Minibinder design against a bacterial N-acetylmuramoyl-L-alanine amidase

The target was a bacterial N-acetylmuramoyl-L-alanine amidase, or possibly one domain of it.

Target sequence: MESSKDEYLPREIKLLVIHCSATRCNGSFPVERLRECHLQRGFRDIGYHFYITRDGVLHHCRPVSEIGAHVRGFNRHSIGICYEGGLDENGKPADTRTTAQRFALLDLLTILKHQYPEAQIAGHYQLSATIHKACPCYDPRKEYSGL

Starting binder: VSEEDEYQRLYDRGYDEARRLAGGNLARVDAFFDQIEAEAESMTVEQFEAALQAFIDELRAEQ

Computed backbone of the complex, before any changes:
């Protein structure tokens, strides 16, 4: 009853982290399925702050004021942004972003960099040498180096 | 259930409980979890669970 977002201290944001849902580009993974999956894993809610479906629609998930659940060791001072996809039709890692998703990611990151000018943009796999994943299946540090 | 999922489940529940017990001293809760996150790659889930339980017990004893 008393757990209000008004009681949280403002979070310092140092990282904007890009993920993919690791789903095939010819399938569908709507935000309600993502939420159901994360609840079944024991999370309080979707672990990401933003989710961008293949049609380029931006879905607001956890409020930015709340700590996400998207990368162990990097959640407290980051924003987690996930796009639907990351696997080709055969289940192999690939940059499956639609044109609409590419624009939505760029628009969102531009807004967030304006709000958090010191925050660095990185992909999930780029956060630590110990992370051996293809997620998000492209190179956000390179792609967004001009922001 | 993976070890990462177990870690995050403990984290979500522990953070909520610690905030509830700390009253207005949310900075103390945040300092503890900042330390936990700084050590996350070298800490086992069992070590995290033990540290979290000790912190929660300390907060309860201060009620």
């Amino acid at each position: 009853m008393e757990s209000s977002k008004d009681e949280y201290l403002p979070r310092e944001i140092k990282l904007l982290v890009i993920h993919c849902s690791a789903t095939r580009c010819n399938g569908s993974f709507p935000v309600e399925r993502l939420r159901e999956c994360h609840l079944q894993r024991g999370f309080r809610d979707i672990g990401y702050h933003f989710y961008i479906t293949r049609d380029g629609v931006l879905h607001h998930c956890r409020p930015v004021s709340e700590i996400g659940a998207h990368v162990r060791g990097f959640n407290r001072h980051s924003i987690g942004i996930c796009y639907e996809g990351g696997l080709d039709e055969n289940g192999k890692p690939a940059d499956t972003r639609t044109t609409a998703q590419r624009f939505a990611l760029l628009d969102l990151l531009t807004i967030l960099k304006h709000q958090y000018p010191e925050a660095q943009i990185a992909g999930h796999y780029q956060l630590s040498a110990t992370i051996h994943k293809a997620c998000p299946c492209y190179d956000p540090r390179k792609e967004y180096s001009g922001l | 259930v993976s070890e990462e999922d177990e870690y995050q489940r403990l984290y979500d529940r522990g953070y909520d409980e610690a905030r509830r017990l700390a009253g207005g001293n949310l900075a103390r809760v945040d300092a503890f979890f900042d330390q936990i996150e700084a050590e996350a790659e070298s800490m086992t889930v069992e070590q995290f669970e033990a540290a979290l339980q000790a912190f929660i017990d300390e907060l309860r004893a201060e009620q």

All structures and binding outcomes described here were predicted by computation, not measured.

1. D5→A, in the binder's first helix, was predicted to be neutral. Aspartate had formed a salt bridge with target R41, and alanine still rested against that residue. Binder Q8, R9 and D12 also lost contacts, apparently at little cost. The starting design remained the incumbent, the best so far and the parent of the next mutant.

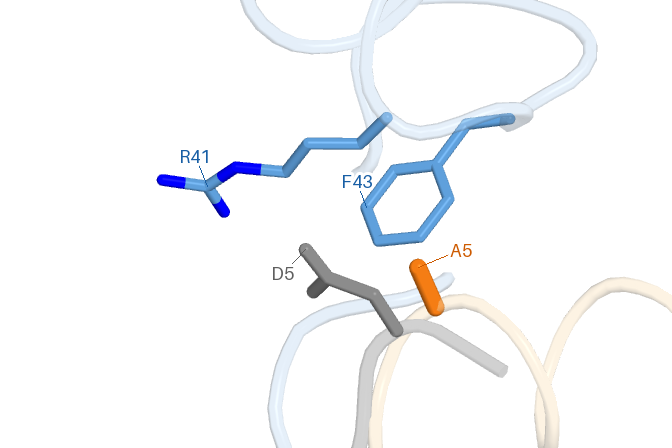
D5→A beside target R41 and F43, with the old side chain in gray, the new one in orange and target residues in blue. These views use one predicted model apiece and draw its polar contacts as dashes; the discussion ignores those that don't recur across predictions.

2. R19→K, further along helix 1, was predicted to be harmless but brought no gain. Arginine had made a salt bridge and a backbone hydrogen bond with target E7 and leaned on target Y8. Lysine kept the charge but held no lasting contact, suggesting that this patch contributed little.

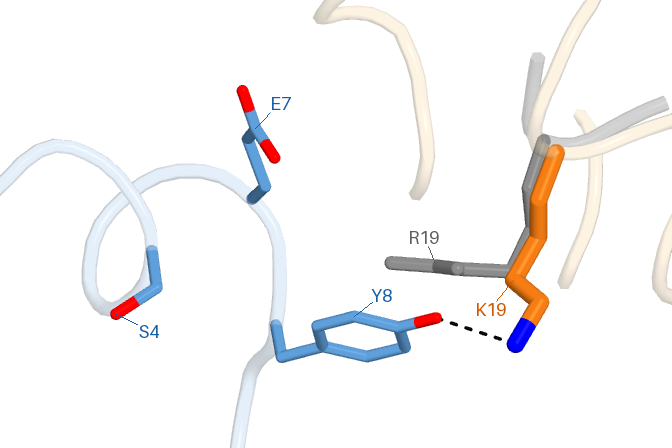
R19→K near target S4, E7 and Y8.

3. D12→L + E37→D was predicted to be beneficial and became the incumbent. On helix 1, leucine gave up salt bridges to target R44 and R62 for hydrophobic contact with target I67. On helix 2, the shorter aspartate lost hydrogen bonds to the backbone of target N75 and R76, but stayed against target G73 and paired with the charge of R76. Binder E4 also gained a salt bridge to target R72. Neither swap could be credited alone.

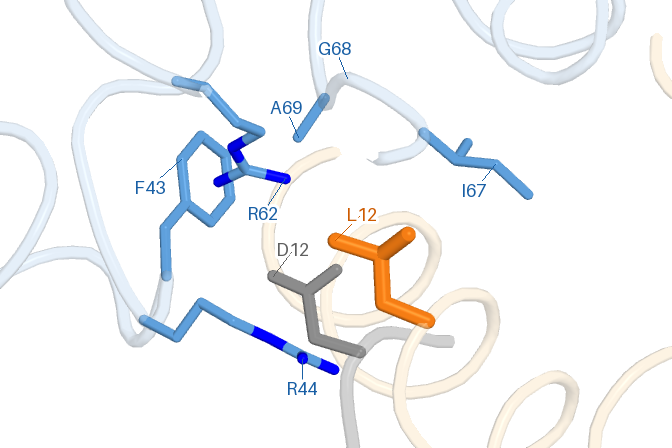
D12→L among target R44, R62, I67 and A69.

4. L12→S + D16→N + D37→E was far less likely to bind, by the model, and could not be placed reliably on the target. Serine removed the hydrophobic side chain that had met target I67, asparagine removed the charge paired with target R44, and glutamate restored the starting residue near target R76. The helix 1 losses may have added up, though their shares were unknown.

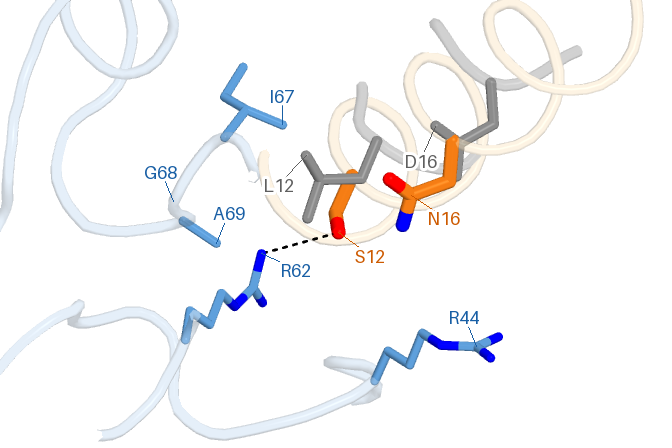
L12→S + D16→N near target R44, R62 and I67.

5. R13→W + A40→E was expected to hurt badly. Binder R13 had only grazed target R44, whereas A40, on helix 2, had nestled against target R72 and hydrogen-bonded to it through its own backbone. No dependable complex emerged, so crowding by either larger side chain was only a possible explanation.

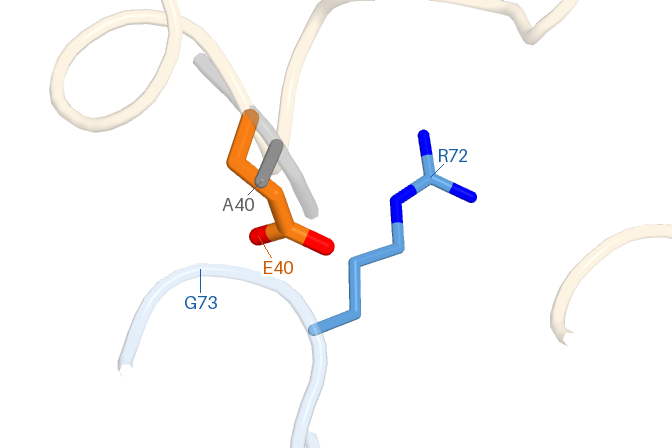
A40→E beside target R72 and G73.

6. Y7→I + E41→R was predicted to be strongly deleterious, leaving the binder's position uncertain. The tyrosine ring on helix 1 had lain against target R72, and the helix 2 glutamate had hydrogen-bonded to target S128 and T130. Isoleucine offers arginine no flat face, and a new positive charge near target R72 may have been repelled.

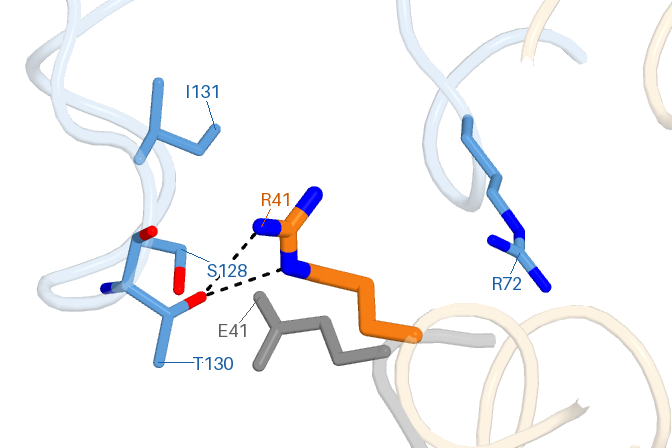
E41→R near target R72, S128 and T130.

7. R9→L + L12→I + E41→M was predicted to be harmful. Leucine spread from target G42 onto R41 and F43, while position 12 shifted from target I67 to A69. Methionine lay against target F74 and S128 but lacked glutamate's hydrogen bonds to target S128 and T130. The added packing may not have repaid those polar bonds.

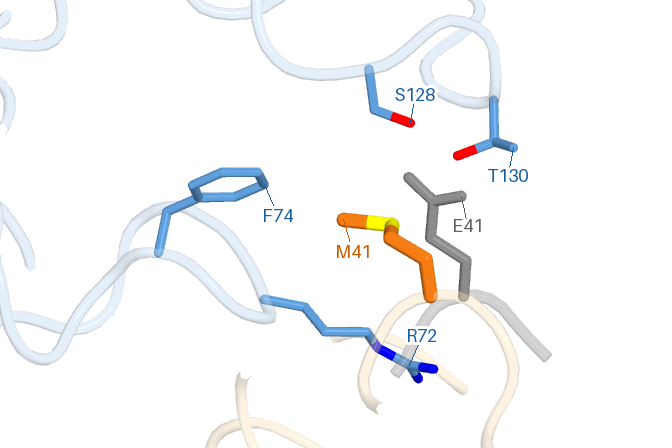
E41→M among target R72, F74, S128 and T130.

8. With E3→D + Y7→E + R9→K, all on helix 1, the model made binding much less likely and found no convincing arrangement. Binder E3 had scarcely reached target R72, and R9 had rested on target G42; both swaps preserved charge. Losing the Y7 ring against target R72 was the most drastic change and a plausible, unproven cause.

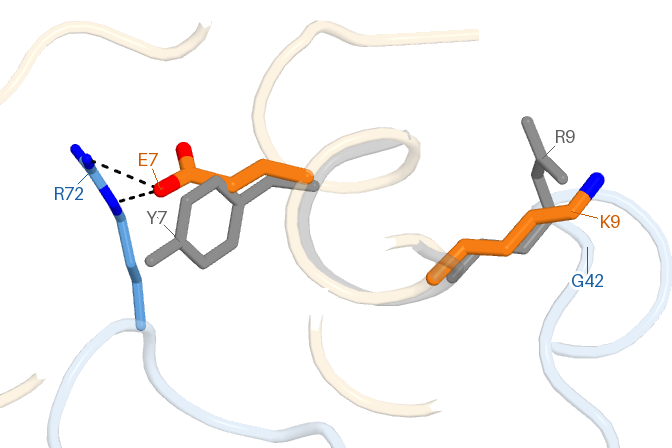
R9→K + Y7→E near target G42 and R72.

9. E4→Y + D5→M + E41→H was predicted to be very harmful. It removed the acids that had formed salt bridges with target R72 and R41 and hydrogen bonds with target S128 and T130. New contacts could not be assigned. Since D5 had been dispensable in mutant 1, the other swaps or the combined loss of charge seemed likelier causes.

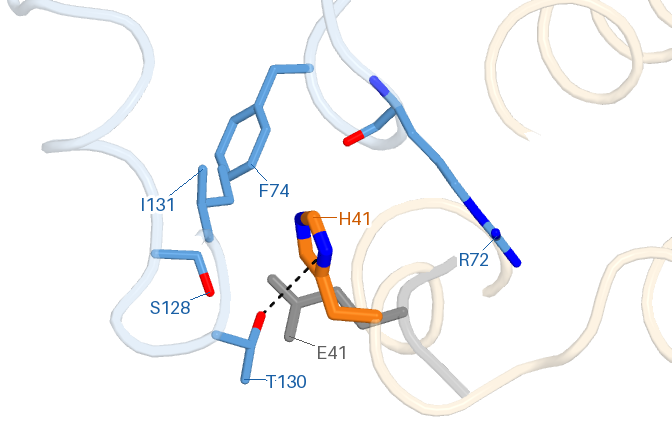
E41→H near target R72, F74, S128 and T130.

10. R13→Y + Y15→R + D30→E was expected to hurt severely, and gave no trustworthy bound structure. Binder Y15 had lain across target I67 and R76, while D30, on helix 2, had held R76 by a salt bridge and a backbone hydrogen bond. An arginine so near target R76 may have been repelled, and the longer acid may have fitted poorly.

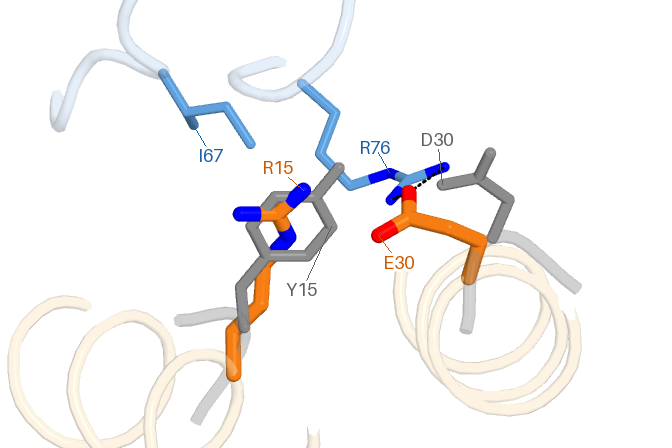
Y15→R + D30→E beside target I67 and R76.

11. E3→D + E4→H + Q8→W was predicted to be highly deleterious, with no settled placement. Binder Q8, on helix 1, had fitted against target F43 and A69 and hydrogen-bonded to target N75. Tryptophan may have been too bulky there, although histidine also removed the acid paired with target R72.

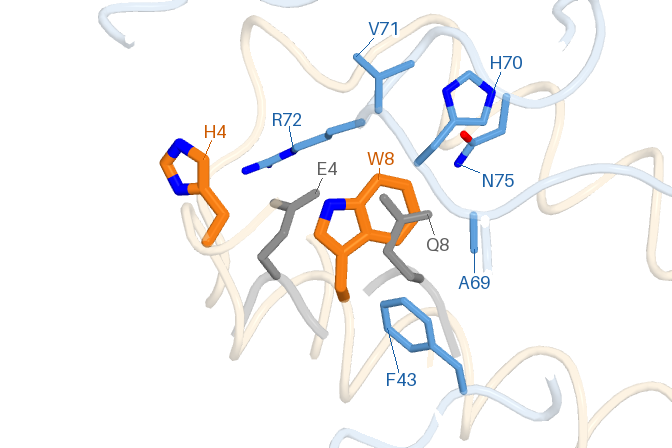
Q8→W + E4→H among target F43, A69, R72 and N75.

12. Q8→N was predicted to be neutral, so the incumbent stood. The shorter amide kept the contacts with target F43, A69 and N75. Binder E4 exchanged its salt bridge to target R72 for a hydrogen bond to that residue's backbone, and binder D5 reached target F43, while D37 and A40 on helix 2 lost packing. These shifts apparently balanced.

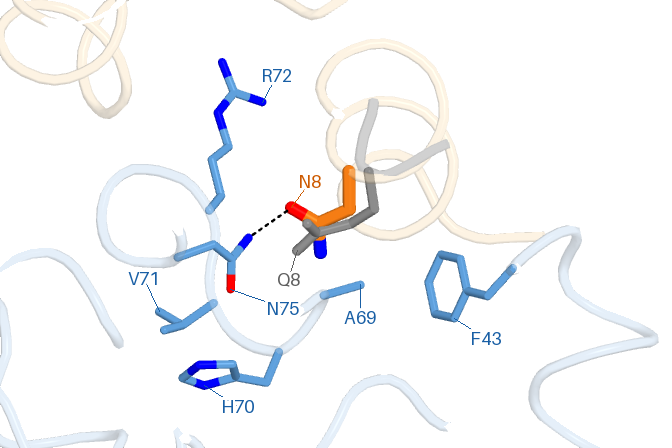
Q8→N beside target F43, A69 and N75.

13. Y7→W + L12→D + D30→N was far more likely to bind, by the model, and became the incumbent. Tryptophan laid a broader ring against target R72. The restored aspartate regained salt bridges to target R44 and R62 and a hydrogen bond to the R44 backbone. Asparagine gave up the salt bridge to target R76 but touched and hydrogen-bonded to it, and binder R13 gained a hydrogen bond to the backbone of target G42. Rings and acids both suit arginines, but no swap was tested alone.

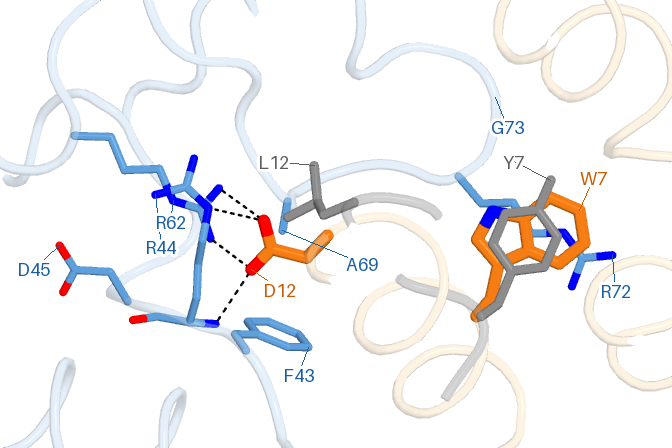
L12→D + Y7→W among target R44, R62, A69 and R72.

14. N25→S, in the loop between the helices, was expected to hurt. Asparagine had made no regular contact with the target, and serine only brushed target E7. The contacts did not explain the result.

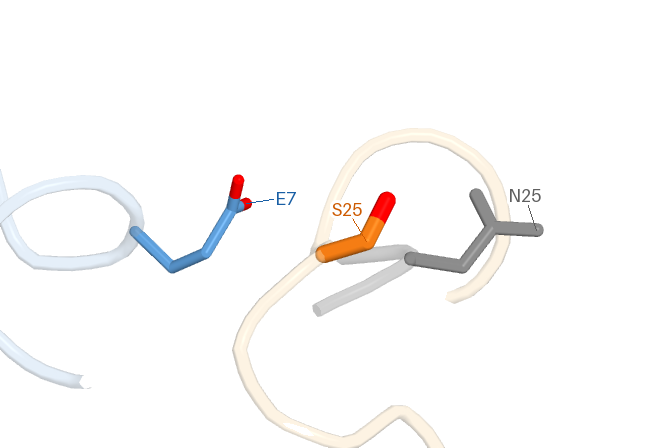
N25→S near target E7.

15. D34→Y, on helix 2, was predicted to be very harmful. Aspartate had formed a salt bridge with target R76 and a hydrogen bond with target H77. Tyrosine lay against both but made neither bond, suggesting that this site needed a compact acid more than extra surface.

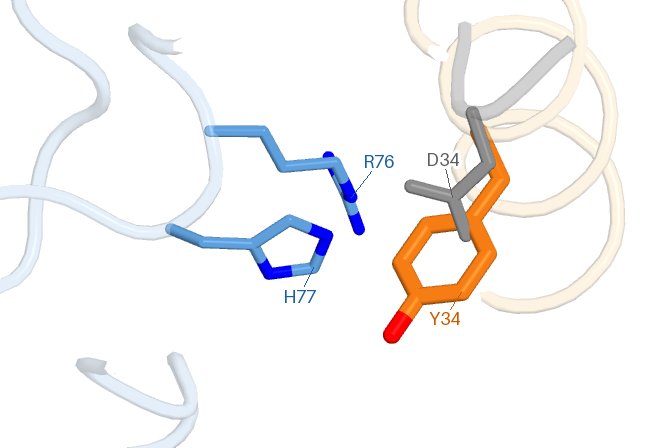
D34→Y beside target R76 and H77.

16. N30→L left the design less likely to bind, by the model. Leucine, similar in size but nonpolar, still touched target R76 but lost the hydrogen bond to it. That bond probably mattered, and new packing between binder R13 and target G42 did not compensate.

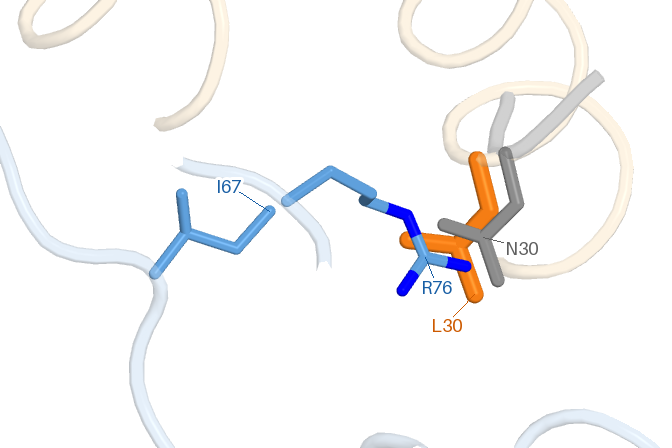
N30→L near target I67 and R76.

17. Q8→N + F33→E + E41→D was predicted to be deleterious. Asparagine kept glutamine's contacts and added target H70. Position 33, on helix 2, only skimmed target R76 before and after, while the shortened acid at 41 lost its hydrogen bonds to target S128 and T130. Binder D16 also lost its salt bridge to target R44. The shorter reach at 41 could have been responsible, as could removing a phenylalanine that may have supported the binder's fold.

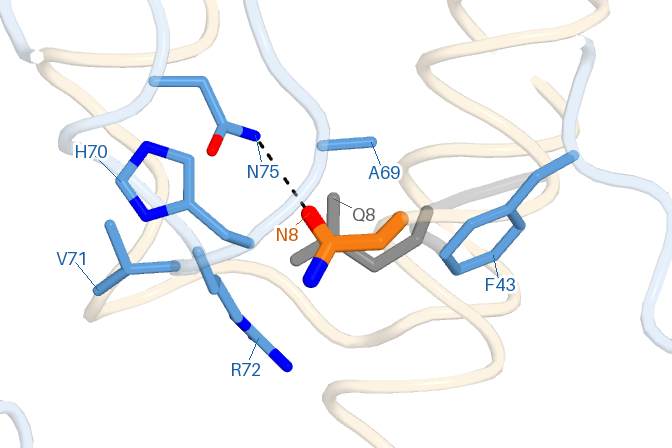
Q8→N among target F43, A69, H70 and N75.

18. E4→M, early in helix 1, was expected to hurt greatly. Glutamate had held no persistent target contact in the incumbent, whereas methionine settled against target R72, so direct contacts did not account for the drop. Negative charge near target R72 and K133 may have mattered even without a fixed partner.

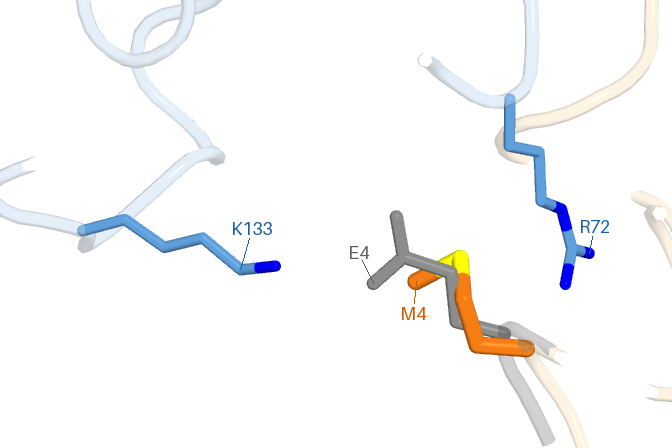
E4→M near target R72 and K133.

19. Q8→N alone was predicted to be helpful and became the incumbent. Its contacts with target F43, A69 and N75 persisted. Binder E4 gained hydrogen bonds to target H124 and the R72 backbone, and binder R9 reached target F43. These gains apparently outweighed losing the salt bridge from binder D16 to target R44 and the hydrogen bond from binder E41 to target T130. The swap had been neutral in mutant 12, so its value depended on the surrounding sequence. The result also pointed to F33→E, E41→D or both as the problem in mutant 17.

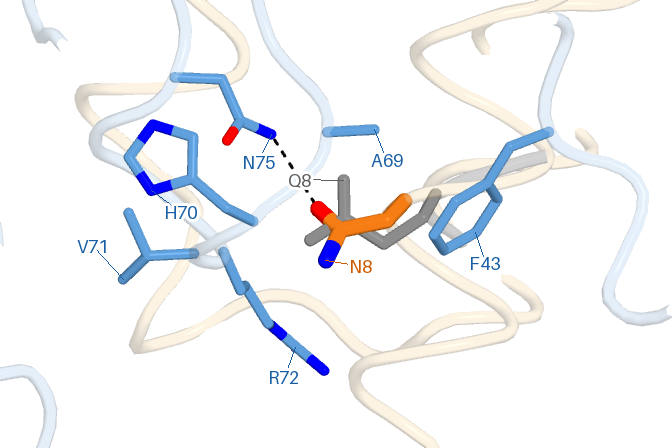
Q8→N near target F43, A69, R72 and N75.

Mutant 19 was the best design overall, carrying Y7→W + Q8→N + D30→N + E37→D relative to the start. By the model it was far more likely to bind than the starting design, and its interface was predicted with confidence.

Final binder: VSEEDEWNRLYDRGYDEARRLAGGNLARVNAFFDQIDAEAESMTVEQFEAALQAFIDELRAEQ

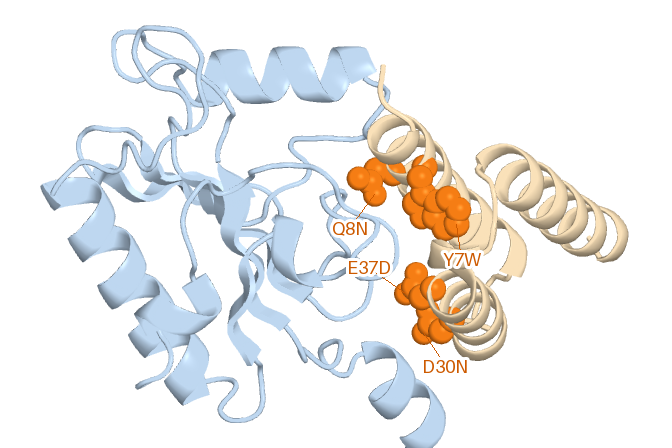
The final complex, with the target in pale blue, the binder in pale orange and side chains that differ from the start as orange spheres.

The predictions favored a binder that met this target's arginines with acids, amides and aromatic rings. On helix 1, that meant glutamate at 4 near target R72, H124 and K133, a ring at 7 against target R72, and a small amide at 8 by target F43, A69 and N75. The best design also had aspartate at 12 facing target R44 and R62, although leucine was accommodated earlier, and tyrosine at 15 on target I67. On helix 2, the predictions favored a hydrogen-bonding side chain at 30 and aspartate at 34 for target R76, aspartate at 37 by target G73, a small residue at 40 by target R72, and glutamate at 41 reaching target S128.

Single swaps supported the preferences at binder positions 4, 8, 30 and 34; the rest were inferred from combinations. Positions 5 and 19 tolerated the single swaps tried. The predictions disfavored replacing the polar groups at 4, 30 or 34 with mere packing, and serine at loop position 25. Mutants that removed the rings at 7 or 15, enlarged 8 or 40, or replaced E41 also fared poorly.